# Binder design against the bacterial PTS system galactose-specific IIA component

Target sequence: MIAFDTLFTKDRIYISNKTNQEDIFREVYQDLLKQNCVTKDFLRNLCERERIYPTGIDLTPVDSSLPNIAIPHTESQFVKTSGIVPIKLNHPVYFYNMIHPKEELPVSFLFMILNQDGQEQTGLLASIMDFINSCDKDELAAFLQMKDTEDLFNFLKNNFKGVIAND

Starting binder: NEEEEEIIEFVRRLYKAFGDRDEEAVGEALDWLRRRFSSVPPEFIELIEDAAEEAFKRLDDEDDLSAVIDILLVIEKFAKIFLRRQ

A model of the two together, with the target as the first chain:
Amino acid sequence: MIAFDTLFTKDRIYISNKTNQEDIFREVYQDLLKQNCVTKDFLRNLCERERIYPTGIDLTPVDSSLPNIAIPHTESQFVKTSGIVPIKLNHPVYFYNMIHPKEELPVSFLFMILNQDGQEQTGLLASIMDFINSCDKDELAAFLQMKDTEDLFNFLKNNFKGVIAND
Amino acid sequence: NEEEEEIIEFVRRLYKAFGDRDEEAVGEALDWLRRRFSSVPPEFIELIEDAAEEAFKRLDDEDDLSAVIDILLVIEKFAKIFLRRQ
């Protein structure tokens, strides 16, 4: 099991007012670059990968009242620090559906994955989905609408259990 | 418990189908599921069929196995939700 403090830090939780995908990615990238978490090529490769392999996830199977999410990530060679970067979107932004890549989804929350290898990517994605599946749905809906990074961090600290071999 | 064992078996059949590059085996896994669960929602079956079709297209491209794995993980996690509702 990967510990919570390895996955999340207060310094890498964001709330964005940008209204399109690339502006959101650039905003977060600039801060991650300043923190030396990613390489200079991270932004370009993140945008390209999202275009080719979209990461929008329709949460209707979990509960029909939940906003949709996305899990943007790119190749490990552009990442220097492992973790999950929560990004609350104050304006829904369209991402393409991972399963139906011609279908747009209005997305209100991102879990950006910083993975240093493919095995870690799998574990990080699984832990995000486990968190979503295990949360009380009213509490999860409230979490996805939070407007304070400290509140976001504290909810994750109390409810995110890390990578588990069985769910 | 029996429900958890059935979920594990379904996921195992899906991962084997992708390892073998056997799209027909996905259909067989869904048929097996229908026989074991009397109330599998039609929208869940359609979701799995659509996800599998997309994953096989990406597997044929062979340029990013991680994208295929992402789809399979999402399928696995959604399967647990649908099957536990019974």
């Amino acid at each position: 099991m990967i510990a919570f403090d390895t996955l999340f830090t207060k310094d890498r939780i964001y709330i964005s007012n940008k209204t399109n995908q690339e502006d959101i990615f650039r905003e977060v990238y600039q801060d991650l670059l300043k923190q030396n978490c990613v390489t200079k090529d991270f932004l370009r490769n993140l945008c390209e990968r999202e275009r080719i392999y979209p990461t929008g996830i329709d949460l209707t199977p979990v509960d029909s009242s939940l906003p949709n999410i996305a899990i943007p990530h790119t190749e490990s060679q552009f990442v220097k620090t492992s973790g999950i970067v929560p990004i609350k979107l104050n304006h829904p932004v369209y991402f393409y559906n991972m399963i139906h890549p011609k279908e747009e989804l209005p997305v209100s929350f991102l879990f950006m994955i910083l993975n240093q290898d493919g095995q870690e990517q799998t574990g990080l994605l699984a832990s995000i989905m486990d968190f979503i599946n295990s949360c009380d749905k009213d509490e999860l809906a409230a979490f996805l609408q939070m407007k304070d990074t400290e509140d976001l961090f504290n909810f994750l600290k109390n409810n995110f259990k890390g990578v588990i071999a069985n769910d | 418990n029996e429900e958890e064992e059935e979920i594990i078996e379904f996921v195992r059949r899906l991962y084997k189908a992708f390892g073998d590059r056997d799209e027909e085996a996905v259909g067989e896994a869904l048929d097996w599921l229908r026989r074991r669960f009397s109330s599998v929602p039609p929208e869940f079956i359609e979701l799995i069929e659509d996800a599998a079709e997309e994953a096989f297209k990406r597997l044929d491209d062979e340029d990013d196995l991680s994208a295929v794995i992402d789809i399979l993980l999402v399928i696995e996690k959604f399967a647990k939700i649908f099957l536990r509702r019974q």

All structures and effects on binding described here were computed, not measured.

## Variant 1

Binder arginine 85, which hydrogen-bonded to the backbone of target Pro61 and Val62, was changed to lysine. The variant was predicted to bind better and became the parent. Lys85 held no steady contact, while binder Asp63 and Asp64 gained contacts with target Tyr53. The arginine's bonds were apparently dispensable, though the distant gains had no obvious cause.

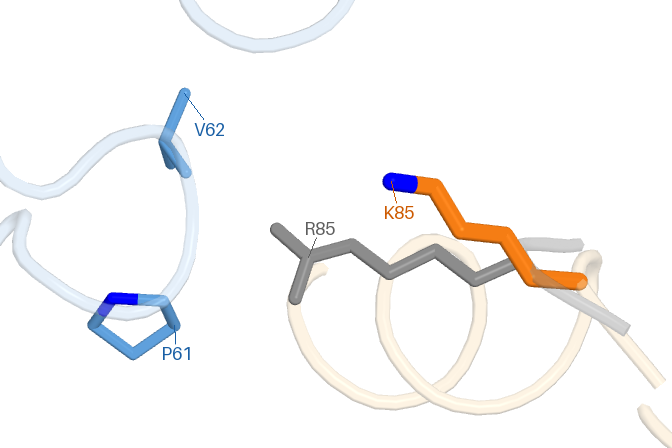
Arginine 85 to lysine near target Pro61 and Val62, with the old side chain gray, the new one orange and target residues blue. Dashes in these pictures mark polar contacts in a single prediction; the text goes by what most predictions agree on, which may be fewer bonds.

## Variant 2

Binder isoleucine 71, packed against target Met98, was changed to valine. This was computed to be strongly unfavorable. Val71 still touched Met98, but binder Asp63 and Asp64 lost contacts with target Tyr53. The site may need isoleucine's particular shape to seat the binder.

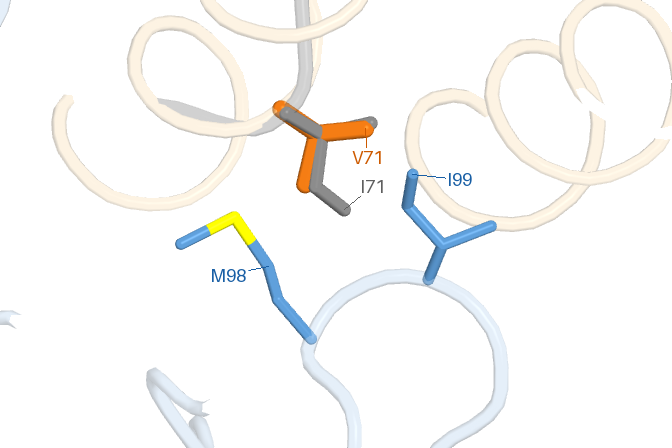
Isoleucine 71 to valine near target Met98 and Ile99.

## Variant 3

The binder changes were alanine 51 to valine, aspartate 64 to glutamate and aspartate 70 to phenylalanine. On the target, Ala51 had touched Ile99, Asp64 had engaged Arg49 and Tyr53, and Asp70 had hydrogen-bonded to His73 and Gln121. Binding was predicted to be far worse, and no reliable complex emerged. Phenylalanine's bulk and inability to make those bonds were plausible causes, but were not isolated.

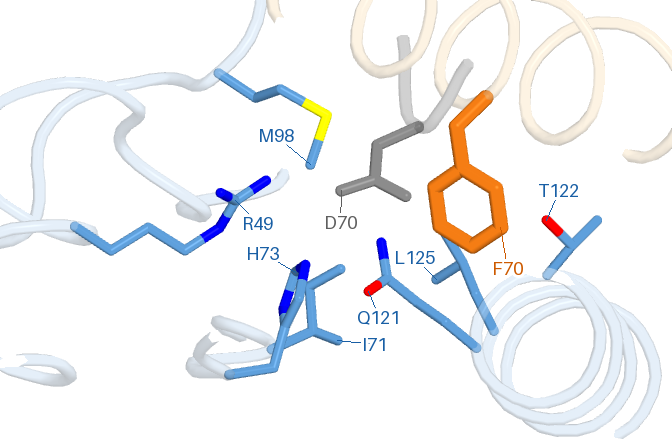
Aspartate 70 to phenylalanine, overlaid on the parent's pose, near target His73, Met98 and Gln121.

## Variant 4

Binder aspartate 70, which lay against target Met98 and Leu125 while bonding to His73 and Gln121, was changed to lysine. The change was predicted to be severely deleterious, leaving the binder's placement uncertain. This partly hydrophobic site probably needs a short hydrogen-bond acceptor, whereas lysine is a long, positively charged donor.

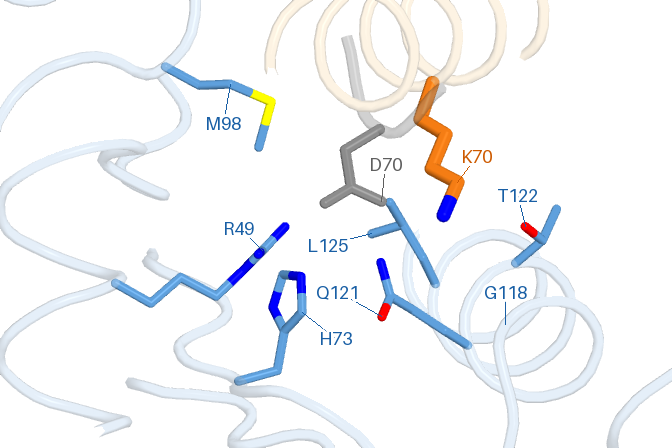
Aspartate 70 to lysine, overlaid on the parent's pose, near target Arg49, His73 and Gln121.

## Variant 5

The binder took serine 38 to glycine, leucine 73 to threonine and phenylalanine 82 to tyrosine. Ser38 had no stable contact; Leu73 had touched target Thr122, Leu125 and Ala126, and Phe82 target Pro61. Predicted binding improved, and all three were carried forward. Thr73 kept Leu125 and Ala126, Tyr82 kept Pro61, and Gly38 stayed uninvolved. Binder Ser66 gained a hydrogen bond to target Gln121, while Asp64 lost its salt bridge. A smaller residue at 73 may have eased the fit, but no change could be credited individually.

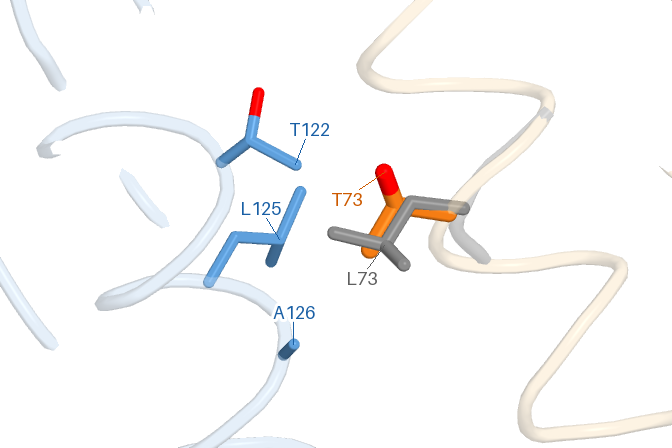
Leucine 73 to threonine near target Thr122, Leu125 and Ala126.

## Variant 6

This binder combined leucine 47 to tyrosine, arginine 58 to glutamine, isoleucine 71 to proline and tyrosine 82 to alanine. The old residues had touched, respectively, target Ile99, Tyr53, Met98 with Ile99, and Pro61. It was far inferior by the score. Tyr47 and Ala82 made no lasting contact, Gln58 only grazed Tyr53, and Pro71 kept just Met98. Lost packing and a proline inside helix 4 probably contributed.

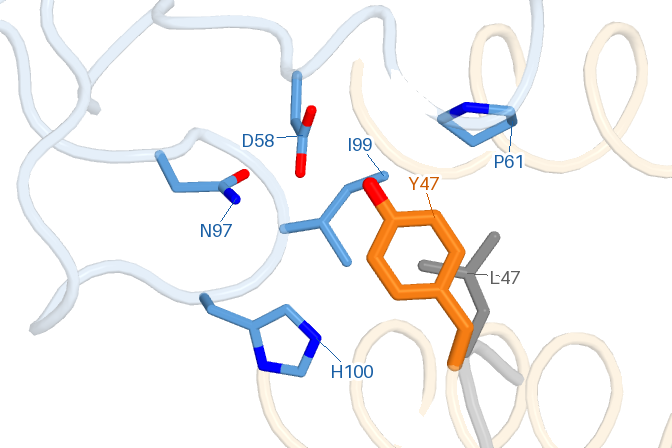
Leucine 47 to tyrosine near target Ile99 and His100.

## Variant 7

The binder changes were leucine 47 to alanine, glutamate 54 to proline, isoleucine 71 to leucine and lysine 77 to methionine. On the target, Leu47 had touched Ile99, Glu54 Pro101, and Ile71 Met98 and Ile99; Lys77 had lain across Ala126 and Met129, bonding to Asp130 and Asn133. The combination was predicted to impair binding greatly. Ala47 and Leu71 kept their partners, Pro54 lost contact, and Met77 retained only Met129. The missing Asp130 salt bridge and proline's disruption of helix 3 were likely costs.

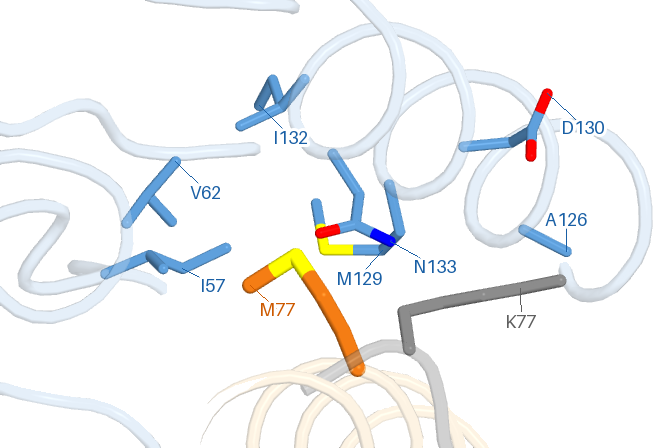
Lysine 77 to methionine near target Met129, Asp130 and Asn133.

## Variant 8

Binder leucine 72, which had no steady target contact, was changed to phenylalanine. The change was predicted to be neutral and was not kept. Phe72 also stayed clear of the target, which probably explains the indifference.

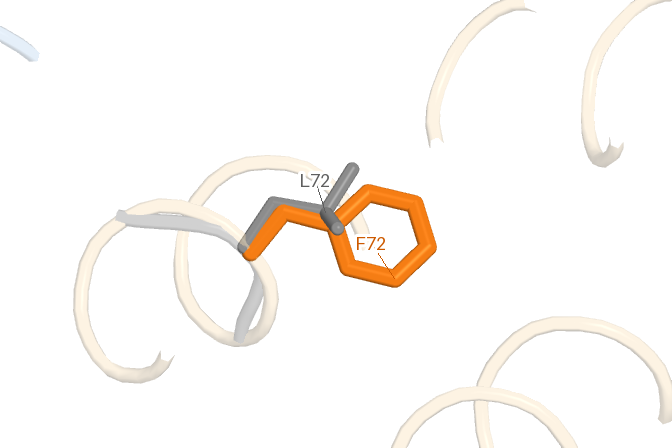
Leucine 72 to phenylalanine, with no target residue close enough to draw.

## Variant 9

The binder received aspartate 50 to alanine, glutamate 54 to valine, arginine 58 to leucine and aspartate 63 to glycine. On the target, Asp50 had hydrogen-bonded to His100, Glu54 had touched Pro101, and Arg58 and Asp63 had touched Tyr53, with Asp63 also near Glu75. The set was computed to be favorable and became the parent. Ala50, Val54 and Leu58 packed against the same partners, Gly63 only brushed Tyr53, and binder Asp64 regained its salt bridge to target Arg49. Nonpolar groups probably suited those rings, and glycine removed a like-charge pairing, but the contributions could not be separated.

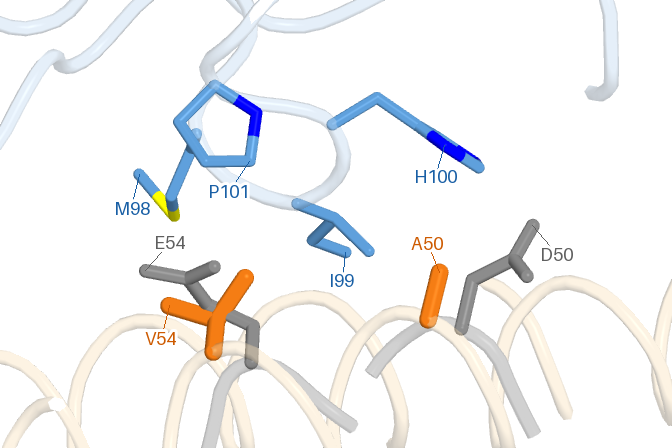
Glutamate 54 to valine and aspartate 50 to alanine near target His100 and Pro101.

## Variant 10

The binder changes were alanine 50 to arginine, leucine 58 to aspartate, lysine 77 to glutamate and isoleucine 81 to alanine. On the target, Ala50 had touched His100, Leu58 Tyr53, and Ile81 Pro61, Val62 and Asn133, while Lys77 had paired with Asp130. The variant was predicted to bind much worse. Arg50 added a hydrogen bond to His100, but Asp58 left Tyr53, Ala81 kept only Asn133, and Glu77 sat near Asp130. Repulsion and lost packing likely outweighed the new bond.

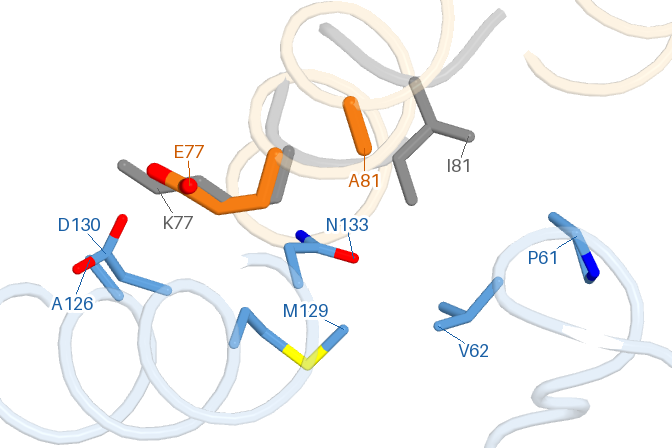
Lysine 77 to glutamate and isoleucine 81 to alanine near target Pro61, Val62 and Asp130.

## Variant 11

This binder carried alanine 51 to isoleucine, glycine 63 to aspartate, alanine 67 to serine and isoleucine 75 to valine. Ala51 and Ile75 had grazed target Ile99; Gly63 had brushed target Tyr53, and Ala67 had packed against it. The effect was predicted to be strongly deleterious. Ile51 packed against Ile99 and Ser67 kept Tyr53, but Val75 lost contact and Asp63 again approached target Glu75. That repulsion may have contributed, although earlier parents had tolerated it.

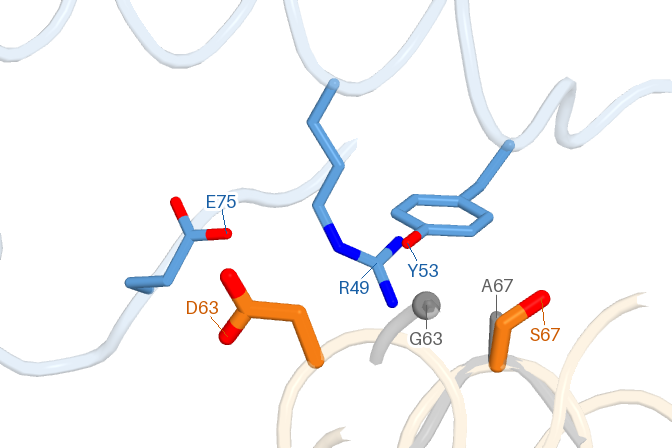
Alanine 67 to serine and glycine 63 to aspartate near target Arg49, Tyr53 and Glu75.

## Variant 12

Binder helix 4 took serine 66 to alanine, threonine 73 to glutamine, valine 74 to proline and isoleucine 75 to alanine. On the target, Ser66 had hydrogen-bonded to Arg49, Thr73 had touched Leu125 and Ala126, Val74 had touched Met98, and Ile75 had skimmed Ile99. The set was computed to be highly unfavorable, with no dependable binding arrangement. Proline, lacking a backbone amide hydrogen, may have distorted the main binding helix.

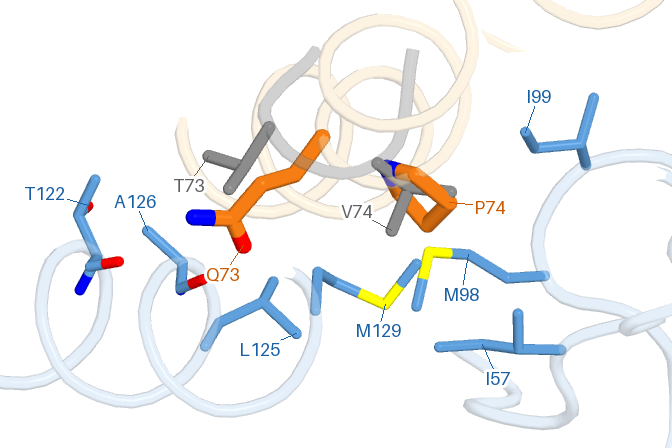
Valine 74 to proline and threonine 73 to glutamine, overlaid on the parent's pose, near target Met98 and Leu125.

## Variant 13

The binder changes were leucine 47 to serine, alanine 50 to tyrosine, valine 54 to isoleucine and phenylalanine 78 to leucine. The first three had touched target Ile99, His100 and Pro101, respectively, and Phe78 target Ile57, Pro61 and Met129. Predicted binding was far worse. Ser47 hydrogen-bonded to Ile99's backbone and His100, Tyr50 moved to Pro101, Ile54 grazed Tyr53, and Leu78 kept only Met129. Binder Leu58 left Tyr53 and Asp64 lost its salt bridge, suggesting a shifted fit alongside the lost aromatic packing.

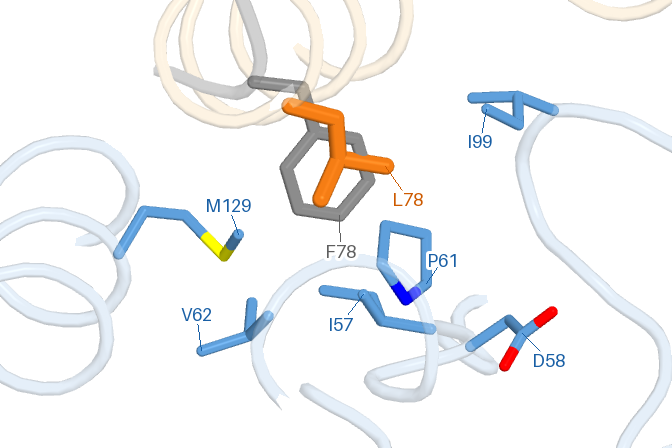
Phenylalanine 78 to leucine near target Ile57, Pro61 and Met129.

## Variant 14

Binder isoleucine 75, in slight contact with target Ile99, was changed to threonine. This was predicted to impair binding. Thr75 remained marginal, but binder Ile71 lost target Ile99 and binder Ile81 lost target Pro61. The larger nonpolar residue may have helped position helix 4.

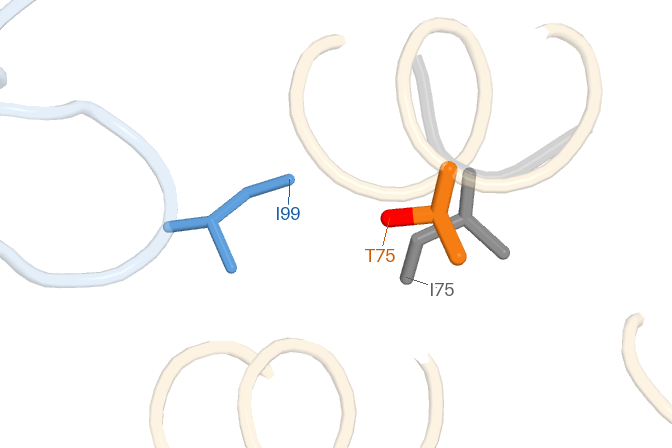
Isoleucine 75 to threonine near target Ile99.

## Variant 15

The binder took aspartate 70 to glutamate, isoleucine 71 to arginine and lysine 77 to glutamine. On the target, Asp70 had bonded to His73 and Gln121, Ile71 had touched Met98 and Ile99, and Lys77 had paired with Asp130. The variant was markedly inferior by the score. Glu70 kept both hydrogen bonds but left Met98, Arg71 traded Ile99 for bonds to the backbone of target Pro54 and Met98, and Gln77 bonded to target Asn133 without the salt bridge. Hydrogen bonds apparently could not replace close packing and charge pairing.

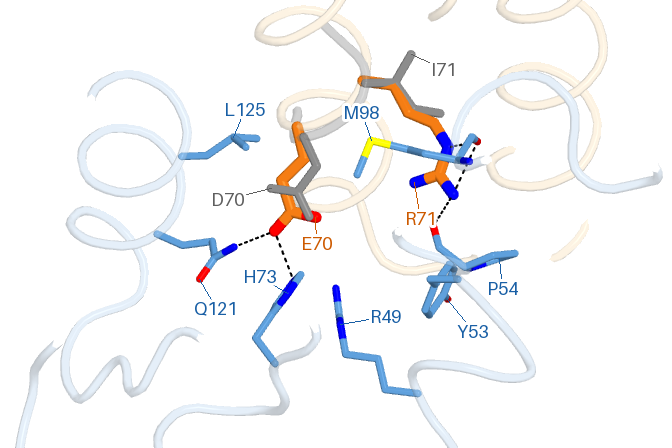
Aspartate 70 to glutamate and isoleucine 71 to arginine near target Pro54, His73, Met98 and Gln121.

## Variant 16

The binder changes were alanine 51 to valine, aspartate 64 to glutamate and aspartate 70 to glycine. On the target, Ala51 had grazed Ile99, Asp64 had engaged Arg49 and Tyr53, and Asp70 had bonded to His73 and Gln121. Binding was predicted to be much worse, and the binder could not be placed reliably. The resemblance to variant 3 suggested that bulk at 70 was not the whole problem, though the shared changes remained suspects.

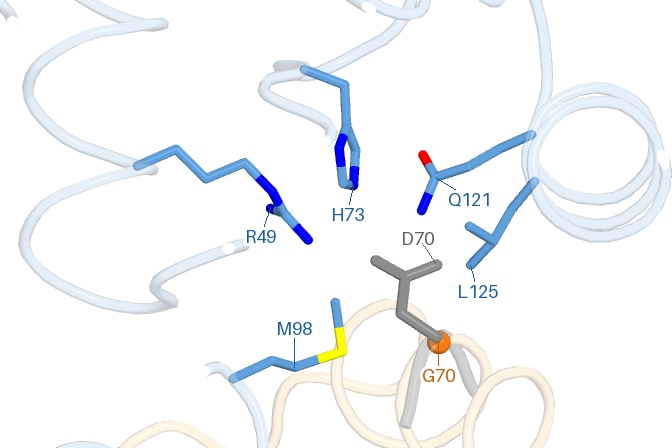
Aspartate 70 to glycine, overlaid on the parent's pose, near target His73 and Gln121.

## Variant 17

This binder combined aspartate 64 to glutamate, aspartate 70 to isoleucine, glutamate 76 to phenylalanine and lysine 77 to methionine. Asp64 had paired with target Arg49, Asp70 with target His73 and Gln121, and Lys77 with target Asp130; Glu76 had no steady partner. The combination was computed to be very unfavorable. Glu64 kept its salt bridge and Phe76 remained uninvolved. Ile70 and Met77 packed against the target but lost their polar bonds, which a new salt bridge from binder Lys80 to Asp130 apparently could not offset.

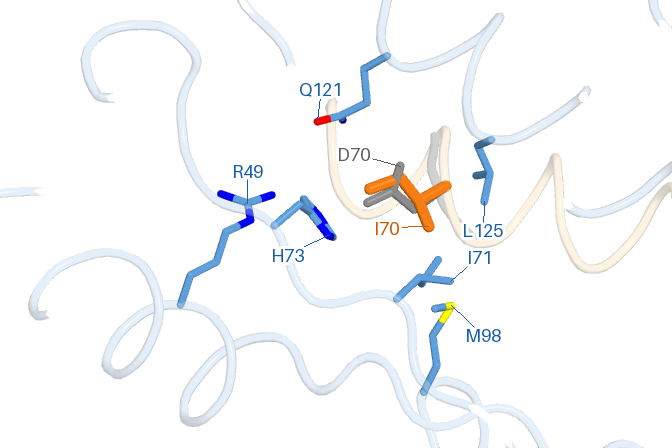
Aspartate 70 to isoleucine near target His73, Met98 and Leu125.

## What the predictions favored

Variant 9, which also carried the changes from variants 1 and 5, was the best design. It was predicted to bind far better than the start, with a confidently modelled interface.

Final binder: NEEEEEIIEFVRRLYKAFGDRDEEAVGEALDWLRRRFGSVPPEFIELIEAAAEVAFKLLDDEGDLSAVIDILTVIEKFAKIYLRKQ

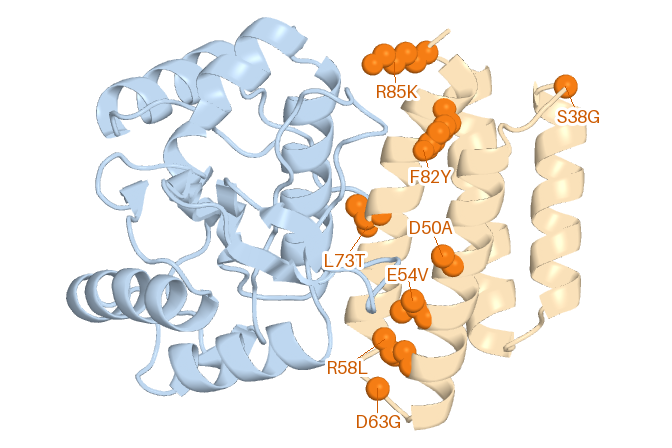
The final complex, with the target pale blue, the binder pale orange and side chains differing from the start as orange spheres.

Binder helix 4 carried most of the interface. The predictions favored a short acidic residue at 70 for target His73 and Gln121, isoleucine at 71 against target Met98 and Ile99, and a supporting isoleucine at 75. Single changes backed these choices. Combined changes also pointed to lysine at 77 for target Asp130, and to large hydrophobic or aromatic residues at 78, 81 and 82 around target Pro61.

Elsewhere, the favored binder had nonpolar residues at 47, 50, 54 and 58 against target Ile99, His100, Pro101 and Tyr53, with Asp64 and Ser66 facing target Arg49. The predictions argued against replacing Asp70 or Ile71, putting prolines in the binding helices, adding acidic groups beside target Asp130 or Glu75, and giving up close packing for extra hydrogen bonds.